Student: The target is a PaaI family thioesterase from Ferrovibrio sp.: MDGLSFLRHLLDSGTTPPGIGHTLDFSLQAVDAGSVTLTARPSKAHYNPLGTVHGGYAATVLDGAMALALHSTLPAGQGYTTTALTIHYTRPMTAESAPLRAIGKLVQRGGRAASATAELFDAEGRLCAHGSSALMIFDIPAAKA

The starting binder is an antibody Fv: VH: EVQLVESGGGLIQPGGSLRLSCAASGLSISTNPMHWVRQAPGKGLEWVSVLLKSGKIKYADSVKGRFTISRNNSKNTLYLQMNSLRAEDTAIYYCARVQQHGGLSWGQGTLVTVSS VL: DIQMTQSPSSVSASVGDRVTITCRASQGIYWELAWYQQKPGKAPQLLIYAADFLESGVPPRFSGSGSGTDFTLTITSLQPEDFASYYCQQLGYSLRLTFGGGTKVEIK

In silico complex, binder last:
């Protein structure tokens, strides 16, 4: 299944793959080729010791949005991995900031490398963080017998 | 806590019609994929229909053209309109909701008996 | 559509036994498989999602394994409350669900 079809299947079925999105309570909200929107609902379990949403939480959501933006453009049989992640924080968040919205966009894709950006907004539409990533694209080896 | 409560089952003659209801609480059916699954007495589980988050609808071949899935968002209720009922439609009908991790959670079921 | 072949159709076992149930999909479904337990007169209950993840509250004697087309549910030490019917179910990209034929686990 190509990446766009796979992500649309997740959206249509209303499911989140097993993994970090389940643990951190974020999921797919919308997808088009090269563009992904995630929604997130952080809780006090996701706080730093000073009582705001941990910077690592926001970074994880933005990383997911950027990686899925690439995924939405890939044919079946290709994988990807993030090789660099840069995040800038512009506004502290709390559980009352939810639902958060992360918009990831593919900037450029070559044969083996890609770059993406993302922005994270609170429920009032205020920018809380943004970032960029570099990703590597590889062919998934033929399925083992 | 999510609860799904089916109703509207009963005894009906072949060729007849019934409408099943599934009242949901603890979630909004307008934003959750909802399924109907049935089980004939002493038999296994058979998928009947789905209303997806996108609004797309699918039916099992055995019921296509005879059954219609729908919803009333203001009542938070899912429906299954069953027309041209046959003896092989006799079953307990379950409403099921797809959880975020992909598994189903089920209501208690409502019995439909199609018999002369 | 994706057909699910579940075996065995029944098994007689004693408390403490290891029980293994298999499901085979007619084509690859990756990890999109669930297992359900059903007791007489009750609705099915989720045991395992995504092939090998335990649903909250499910005892650790239940485990799932497999990917692609071949999947297994294992009960490592059967308890009296485990005598029930078990079903696998695919949640593939067809958006049409299918169930295995079921396995009845009975007391020997």

How does it sit?

Tutor: Numbering runs sequentially along each chain, and binder residues carry VH or VL. The Fv covers the target's N-terminal region. On its helix, VL E32, Y93 and L95 meet H9, and VH L52 meets D12. Along the following loop, VH Q100 hydrogen-bonds to T16, while VL W31, A50 and F53 surround P18. All structures and binding effects here are computed, not measured.

Student: The first step is VH P33→K, in CDR-H1, where proline rests against target S13 and G14. True or false: predicted binding changes very little.

Tutor: False; it deteriorates sharply, leaving no reliable pose. A long, charged lysine probably cannot fit so close to the target backbone. The start remains the running best.

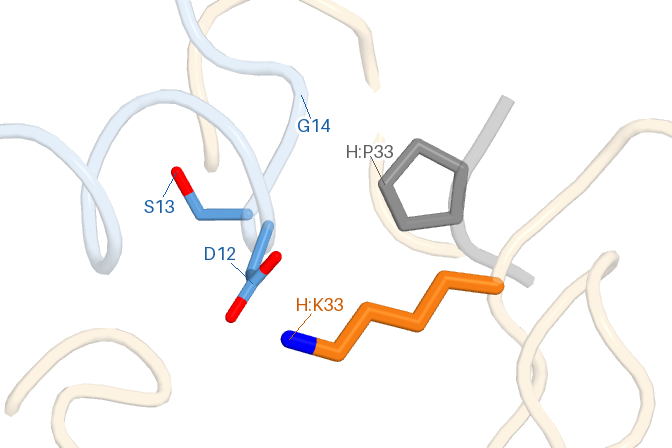
VH P33→K near target D12, S13 and G14, with the old side chain gray, the new one orange and target residues blue. These views use one predicted model apiece and draw its polar contacts as dashes; the text goes by what most predictions agree on, which may be fewer bonds.

Student: Next come VH V98→E, VL F53→M and VL L95→H. The valine grazes target S13 and T15, the phenylalanine lies against P18, and the leucine meets H9 and D12. Do they weaken or strengthen binding?

Tutor: They are predicted to weaken it greatly, and the placement becomes uncertain. Burying a glutamate or losing nonpolar contact could be costly, but no single mutation can be blamed.

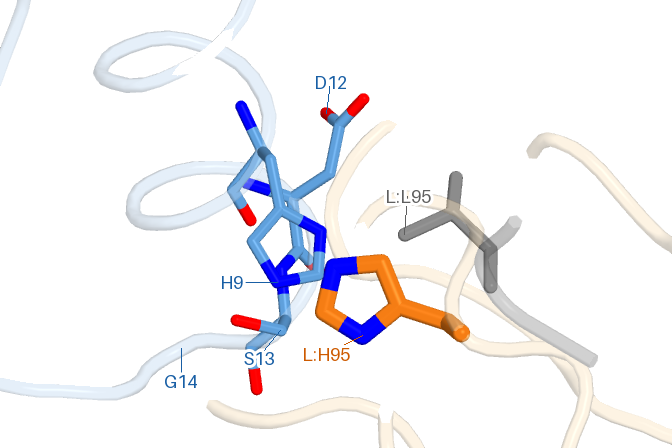
VL L95→H, laid onto the earlier pose, with target H9, D12, S13 and G14.

Student: VL E32 in CDR-L1 hydrogen-bonds to target H9. Is VL E32→L expected to be affinity-enhancing or affinity-reducing?

Tutor: Expected to be reducing, with no dependable pose. Leucine cannot accept that hydrogen bond, which may explain the loss.

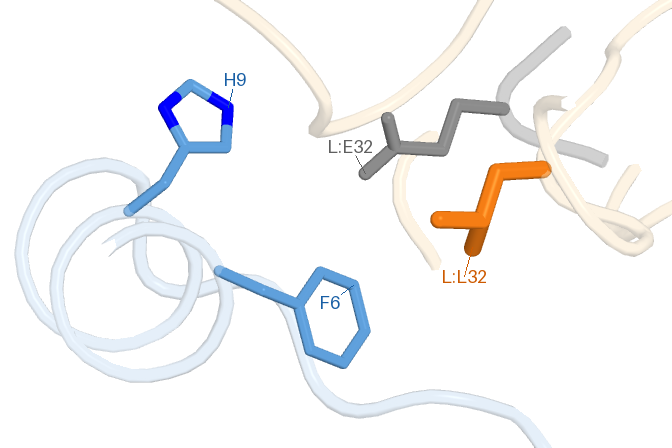
VL E32→L beside target F6 and H9.

Student: VH K53 in CDR-H2 only brushes target L11 and D12. Does VH K53→L improve complementarity?

Tutor: No, predicted binding is about unchanged, so lysine stays. Leucine skims the same residues and G14, while VL Y93 loses its packing against H9. The lysine's charge seems to contribute little.

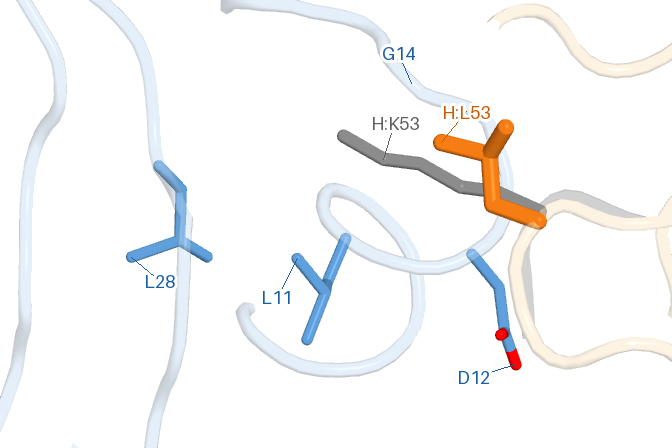
VH K53→L with target L11, D12, G14 and L28.

Student: Back to the proline against target S13 and G14. Would you keep the VH P33→A variant or drop it?

Tutor: Either way; modelled binding hardly shifts, and the running best keeps proline. Alanine lightly contacts D12 and S13, suggesting the ring is dispensable.

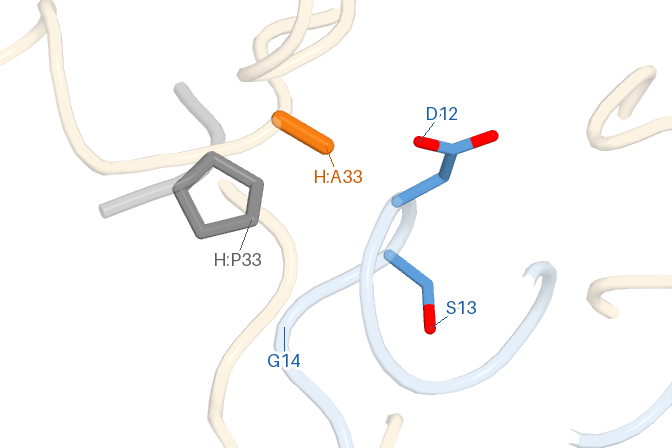
VH P33→A beside target D12, S13 and G14.

Student: VL L95 in CDR-L3 leans on target H9 and D12. Is the VL L95→V variant going to bind worse?

Tutor: Yes, it is predicted to be worse, and its pose is unresolved. Valine is also hydrophobic but shorter, so it may fail to reach the helix.

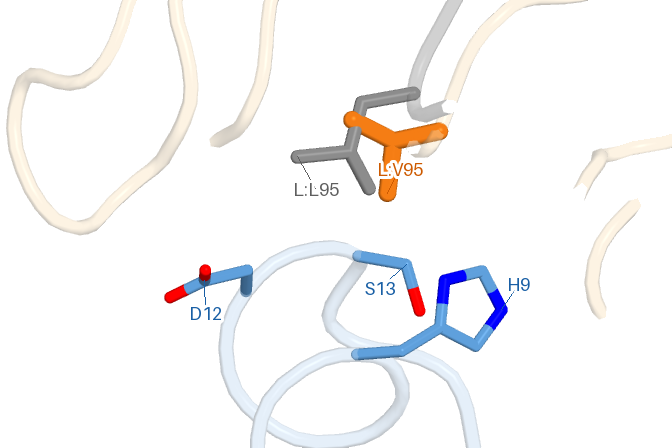
VL L95→V near target H9, D12 and S13.

Student: Now VH V98→S, VL E32→N and VL G92→T. The valine skims target S13 and T15, the glutamate bonds to H9, and the glycine just reaches H9. True or false: together they change predicted binding very little.

Tutor: False; it falls steeply, with no trustworthy pose. Disturbing the surroundings of H9 is a plausible cause, though the mutations cannot be separated.

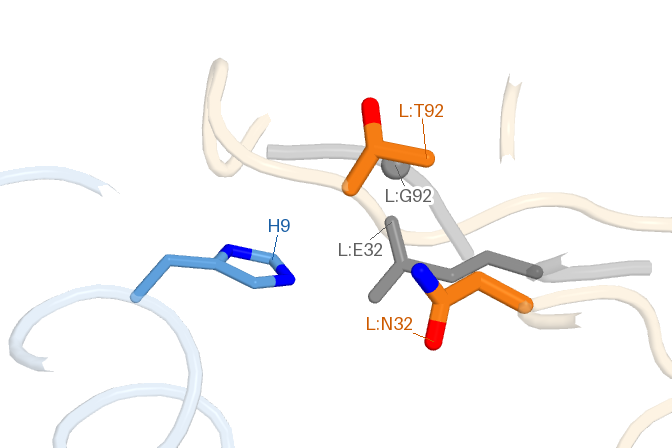
VL E32→N and VL G92→T around target H9.

Student: Does VH P33→V, again replacing the proline against target S13 and G14, weaken or strengthen binding?

Tutor: Neither; the prediction is steady, and proline stays. Valine brushes D12 and S13. Elsewhere, VL Y30 gains contact with F6 and the VL G92 backbone bonds to H9, without net benefit. Compact side chains seem to fit here.

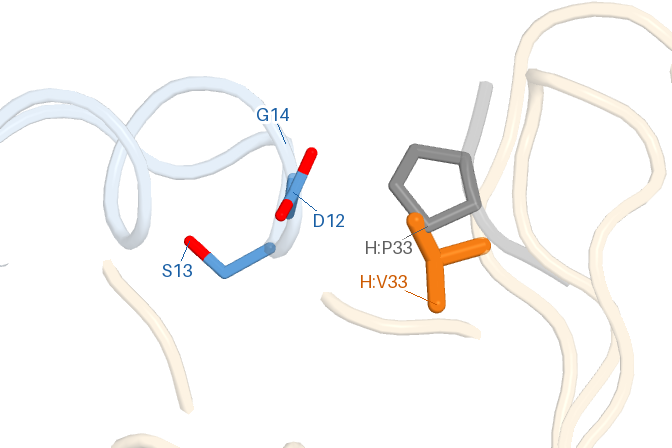
VH P33→V beside target D12, S13 and G14.

Student: Take VH P33→L, VH G102→H and VL G92→N. The proline meets target S13 and G14, while the glycines graze T15 and H9 respectively. Is the set expected to be affinity-enhancing or affinity-reducing?

Tutor: Expected to be strongly reducing, with no settled pose. Each mutation adds bulk near the target, so crowding is plausible, but where is unclear.

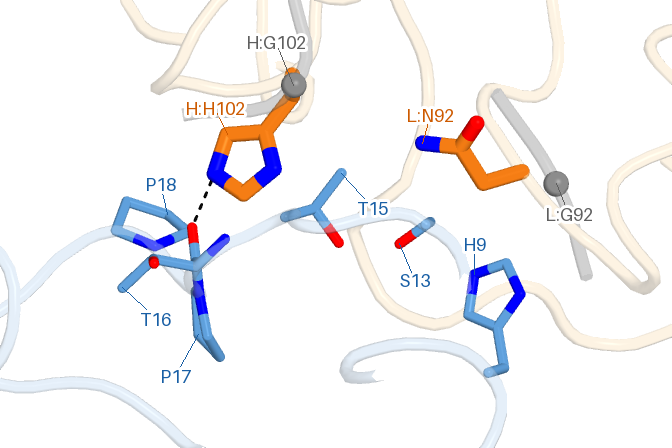
VH G102→H and VL G92→N with target H9, S13 and T15 through P18.

Student: Does VH G102→R alone, at that CDR-H3 glycine next to target T15, improve complementarity?

Tutor: No, predicted binding worsens greatly, and the Fv cannot be placed reliably. There may be no room for a large side chain, or the loop may need glycine's backbone freedom.

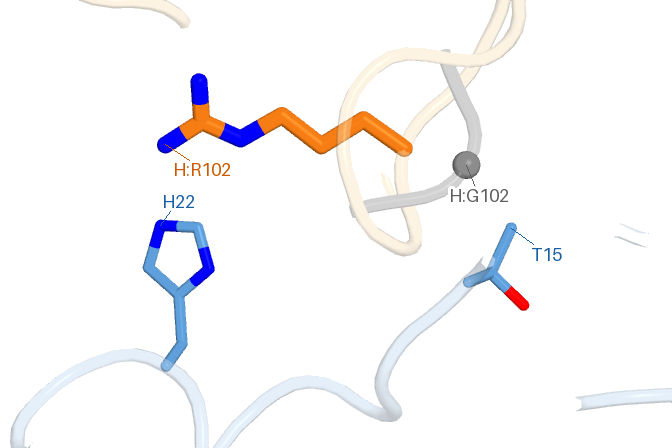
VH G102→R, laid onto the earlier pose, with target T15 and H22.

Student: Return to the lysine brushing target L11 and D12. Would you keep VH K53→Y or drop it?

Tutor: Either way; predicted binding holds level, so it isn't carried forward. Tyrosine settles against D12, but a ring probably offers an aspartate little.

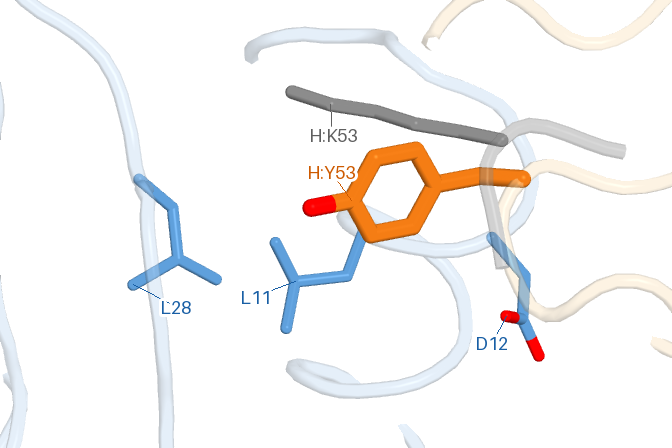
VH K53→Y near target L11, D12 and L28.

Student: Its neighbor VH S54 makes faint contact with target D12. Is VH S54→F going to bind worse?

Tutor: No, about equally in the model, and serine stays. Phenylalanine lies against L11, a reasonable hydrophobic match, though perhaps too peripheral to matter.

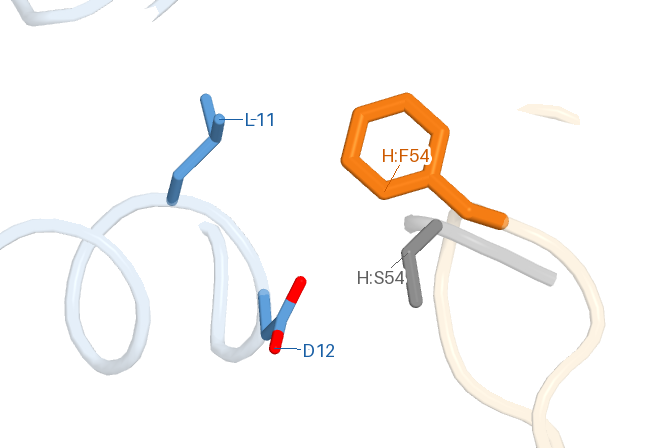
VH S54→F beside target L11 and D12.

Student: Consider VH P33→N, VL W31→R and VL L95→R. The proline contacts target S13 and G14, the tryptophan P17 and P18, and the leucine H9 and D12. True or false: predicted binding changes very little.

Tutor: False; it deteriorates, and the pose is uncertain. Aromatic rings stack well on prolines, so losing tryptophan may hurt, but the other mutations could also be responsible.

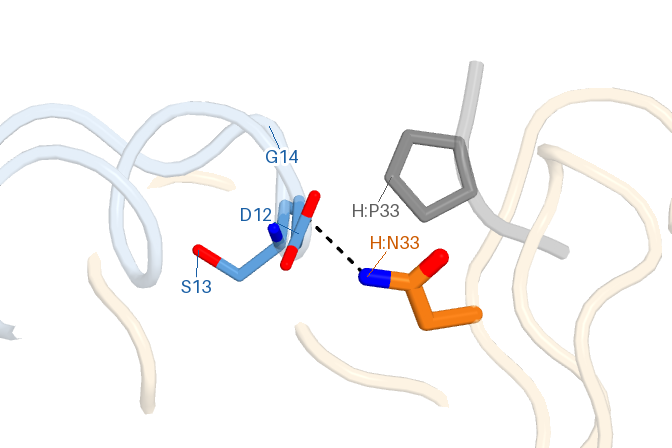
VH P33→N beside target D12, S13 and G14.

Student: VL L91 in CDR-L3 only skims target H9 and T15. Does VL L91→A weaken or strengthen binding?

Tutor: It weakens predicted binding and leaves no clear pose. Such light contacts don't explain that; leucine may support the neighboring binder loops.

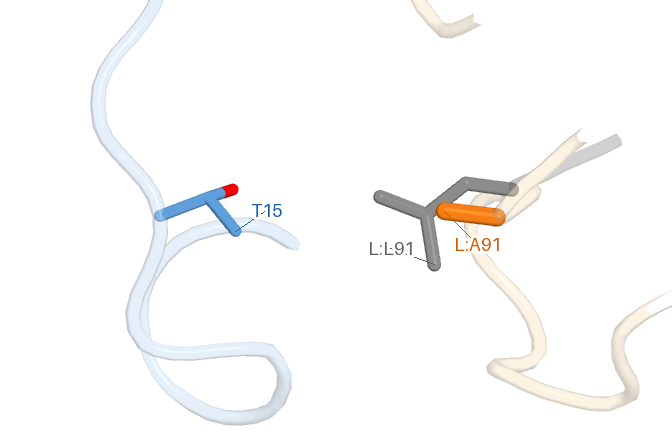
VL L91→A near target T15.

Student: Is VH S54→G, removing the side chain that grazes target D12, expected to be affinity-enhancing or affinity-reducing?

Tutor: Expected to be neither, so the start is still the running best. Glycine makes no consistent target contact, suggesting that this side chain matters little here.

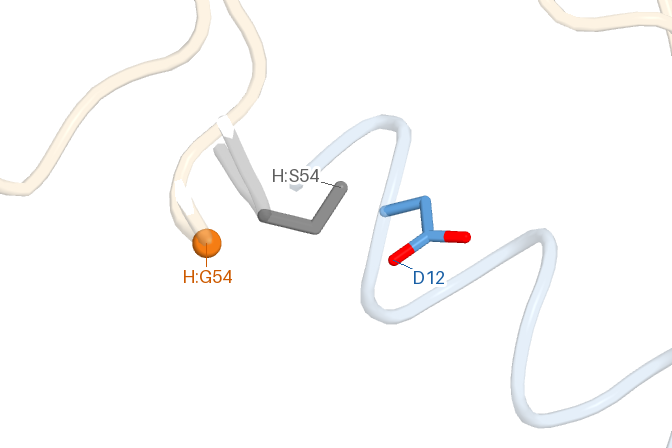
VH S54→G near target D12.

Student: VH H101 in CDR-H3 rests against target H22. Does VH H101→W improve complementarity?

Tutor: Yes, predicted binding improves greatly, making this the running best. Tryptophan spans T16, P17, P18, G21, H22 and S27. Its broad ring probably fills a hollow between loop, helix and strand that histidine only partly covers.

The surroundings shift too. VH V98 closes on T15, and the backbones of VH Q99 and VH S54 bond to T15 and D12 respectively. VL E32 loses its bond to H9, and VL L95 its packing against D12.

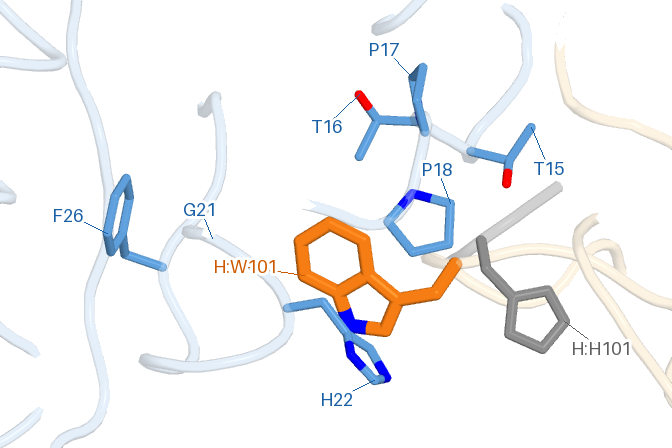
VH H101→W with target T15 through P18, G21, H22 and F26.

Student: On that running best come VH P33→A, VH L52→A and VH K53→R. The proline meets target S13 and G14, the leucine meets D12, and the lysine brushes L11, D12 and Q29. Keep the variant or drop it?

Tutor: Keep it; predicted binding improves. VH A33 contacts S13, and VH A52 still meets D12. VH R53 hydrogen-bonds to the L11 backbone, bonds to D12 through its own backbone, and lies against D12 and G14. VH K56 gains a salt bridge with D12, and VL L95 regains contact there.

Arginine may suit the exposed carbonyls at the helix end, while the smaller alanines may let CDR-H2 approach. No mutation earns the credit alone, although VH P33→A by itself is neutral in the starting design.

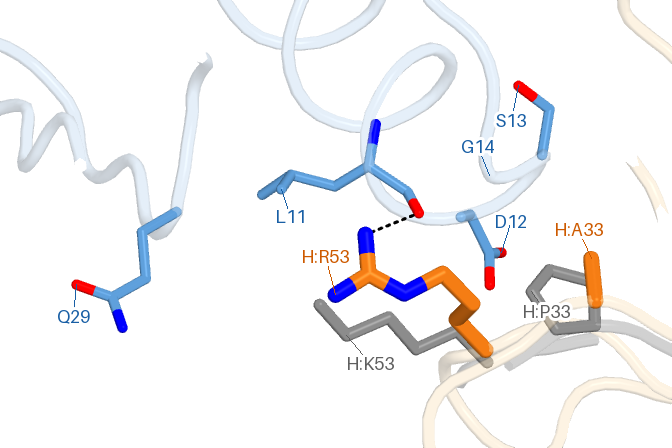
VH K53→R and VH P33→A with target L11 through G14 and Q29.

Student: Which design is best overall?

Tutor: This one, carrying VH P33→A, L52→A, K53→R and H101→W. Its modelled interface is confident, and it is predicted to bind far better than the start: VH: EVQLVESGGGLIQPGGSLRLSCAASGLSISTNAMHWVRQAPGKGLEWVSVLARSGKIKYADSVKGRFTISRNNSKNTLYLQMNSLRAEDTAIYYCARVQQWGGLSWGQGTLVTVSS VL: DIQMTQSPSSVSASVGDRVTITCRASQGIYWELAWYQQKPGKAPQLLIYAADFLESGVPPRFSGSGSGTDFTLTITSLQPEDFASYYCQQLGYSLRLTFGGGTKVEIK

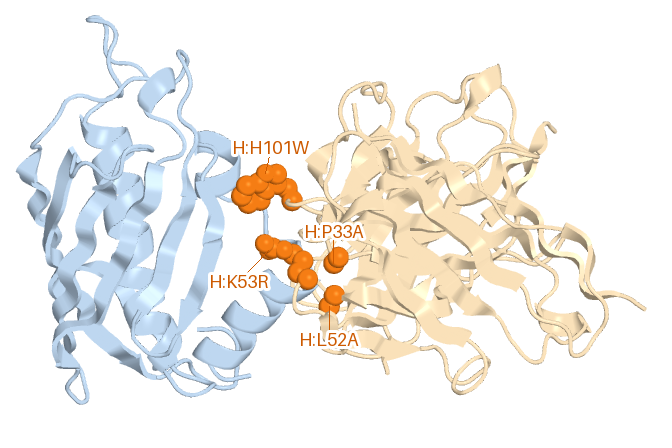
The final complex, with the target pale blue, the binder pale orange and side chains differing from the start as orange spheres.

Student: What does this target want from a binder?

Tutor: The predictions favor aromatic cover around target P17, P18 and H22, above all tryptophan at VH 101, accompanied by VL W31, Y49 and F53. VL Y30 and Y93 cover F6, and the CDR-H3 backbone bonds to T15 and T16. Around target D12, they favor hydrogen-bond donors and positive charge, as in VH R53 and K56 with alanine at VH 52.

They also favor a compact residue at VH 33, glycine at VH 102, and leucine at VL 91 and 95. VL E32 is preferred over leucine in the starting design, although its bond later disappears. The mutations to avoid put long, charged side chains at VH 33 or 102, or shorten those leucines. Extra hydrophobic bulk at VH 53 or 54 brings no predicted gain.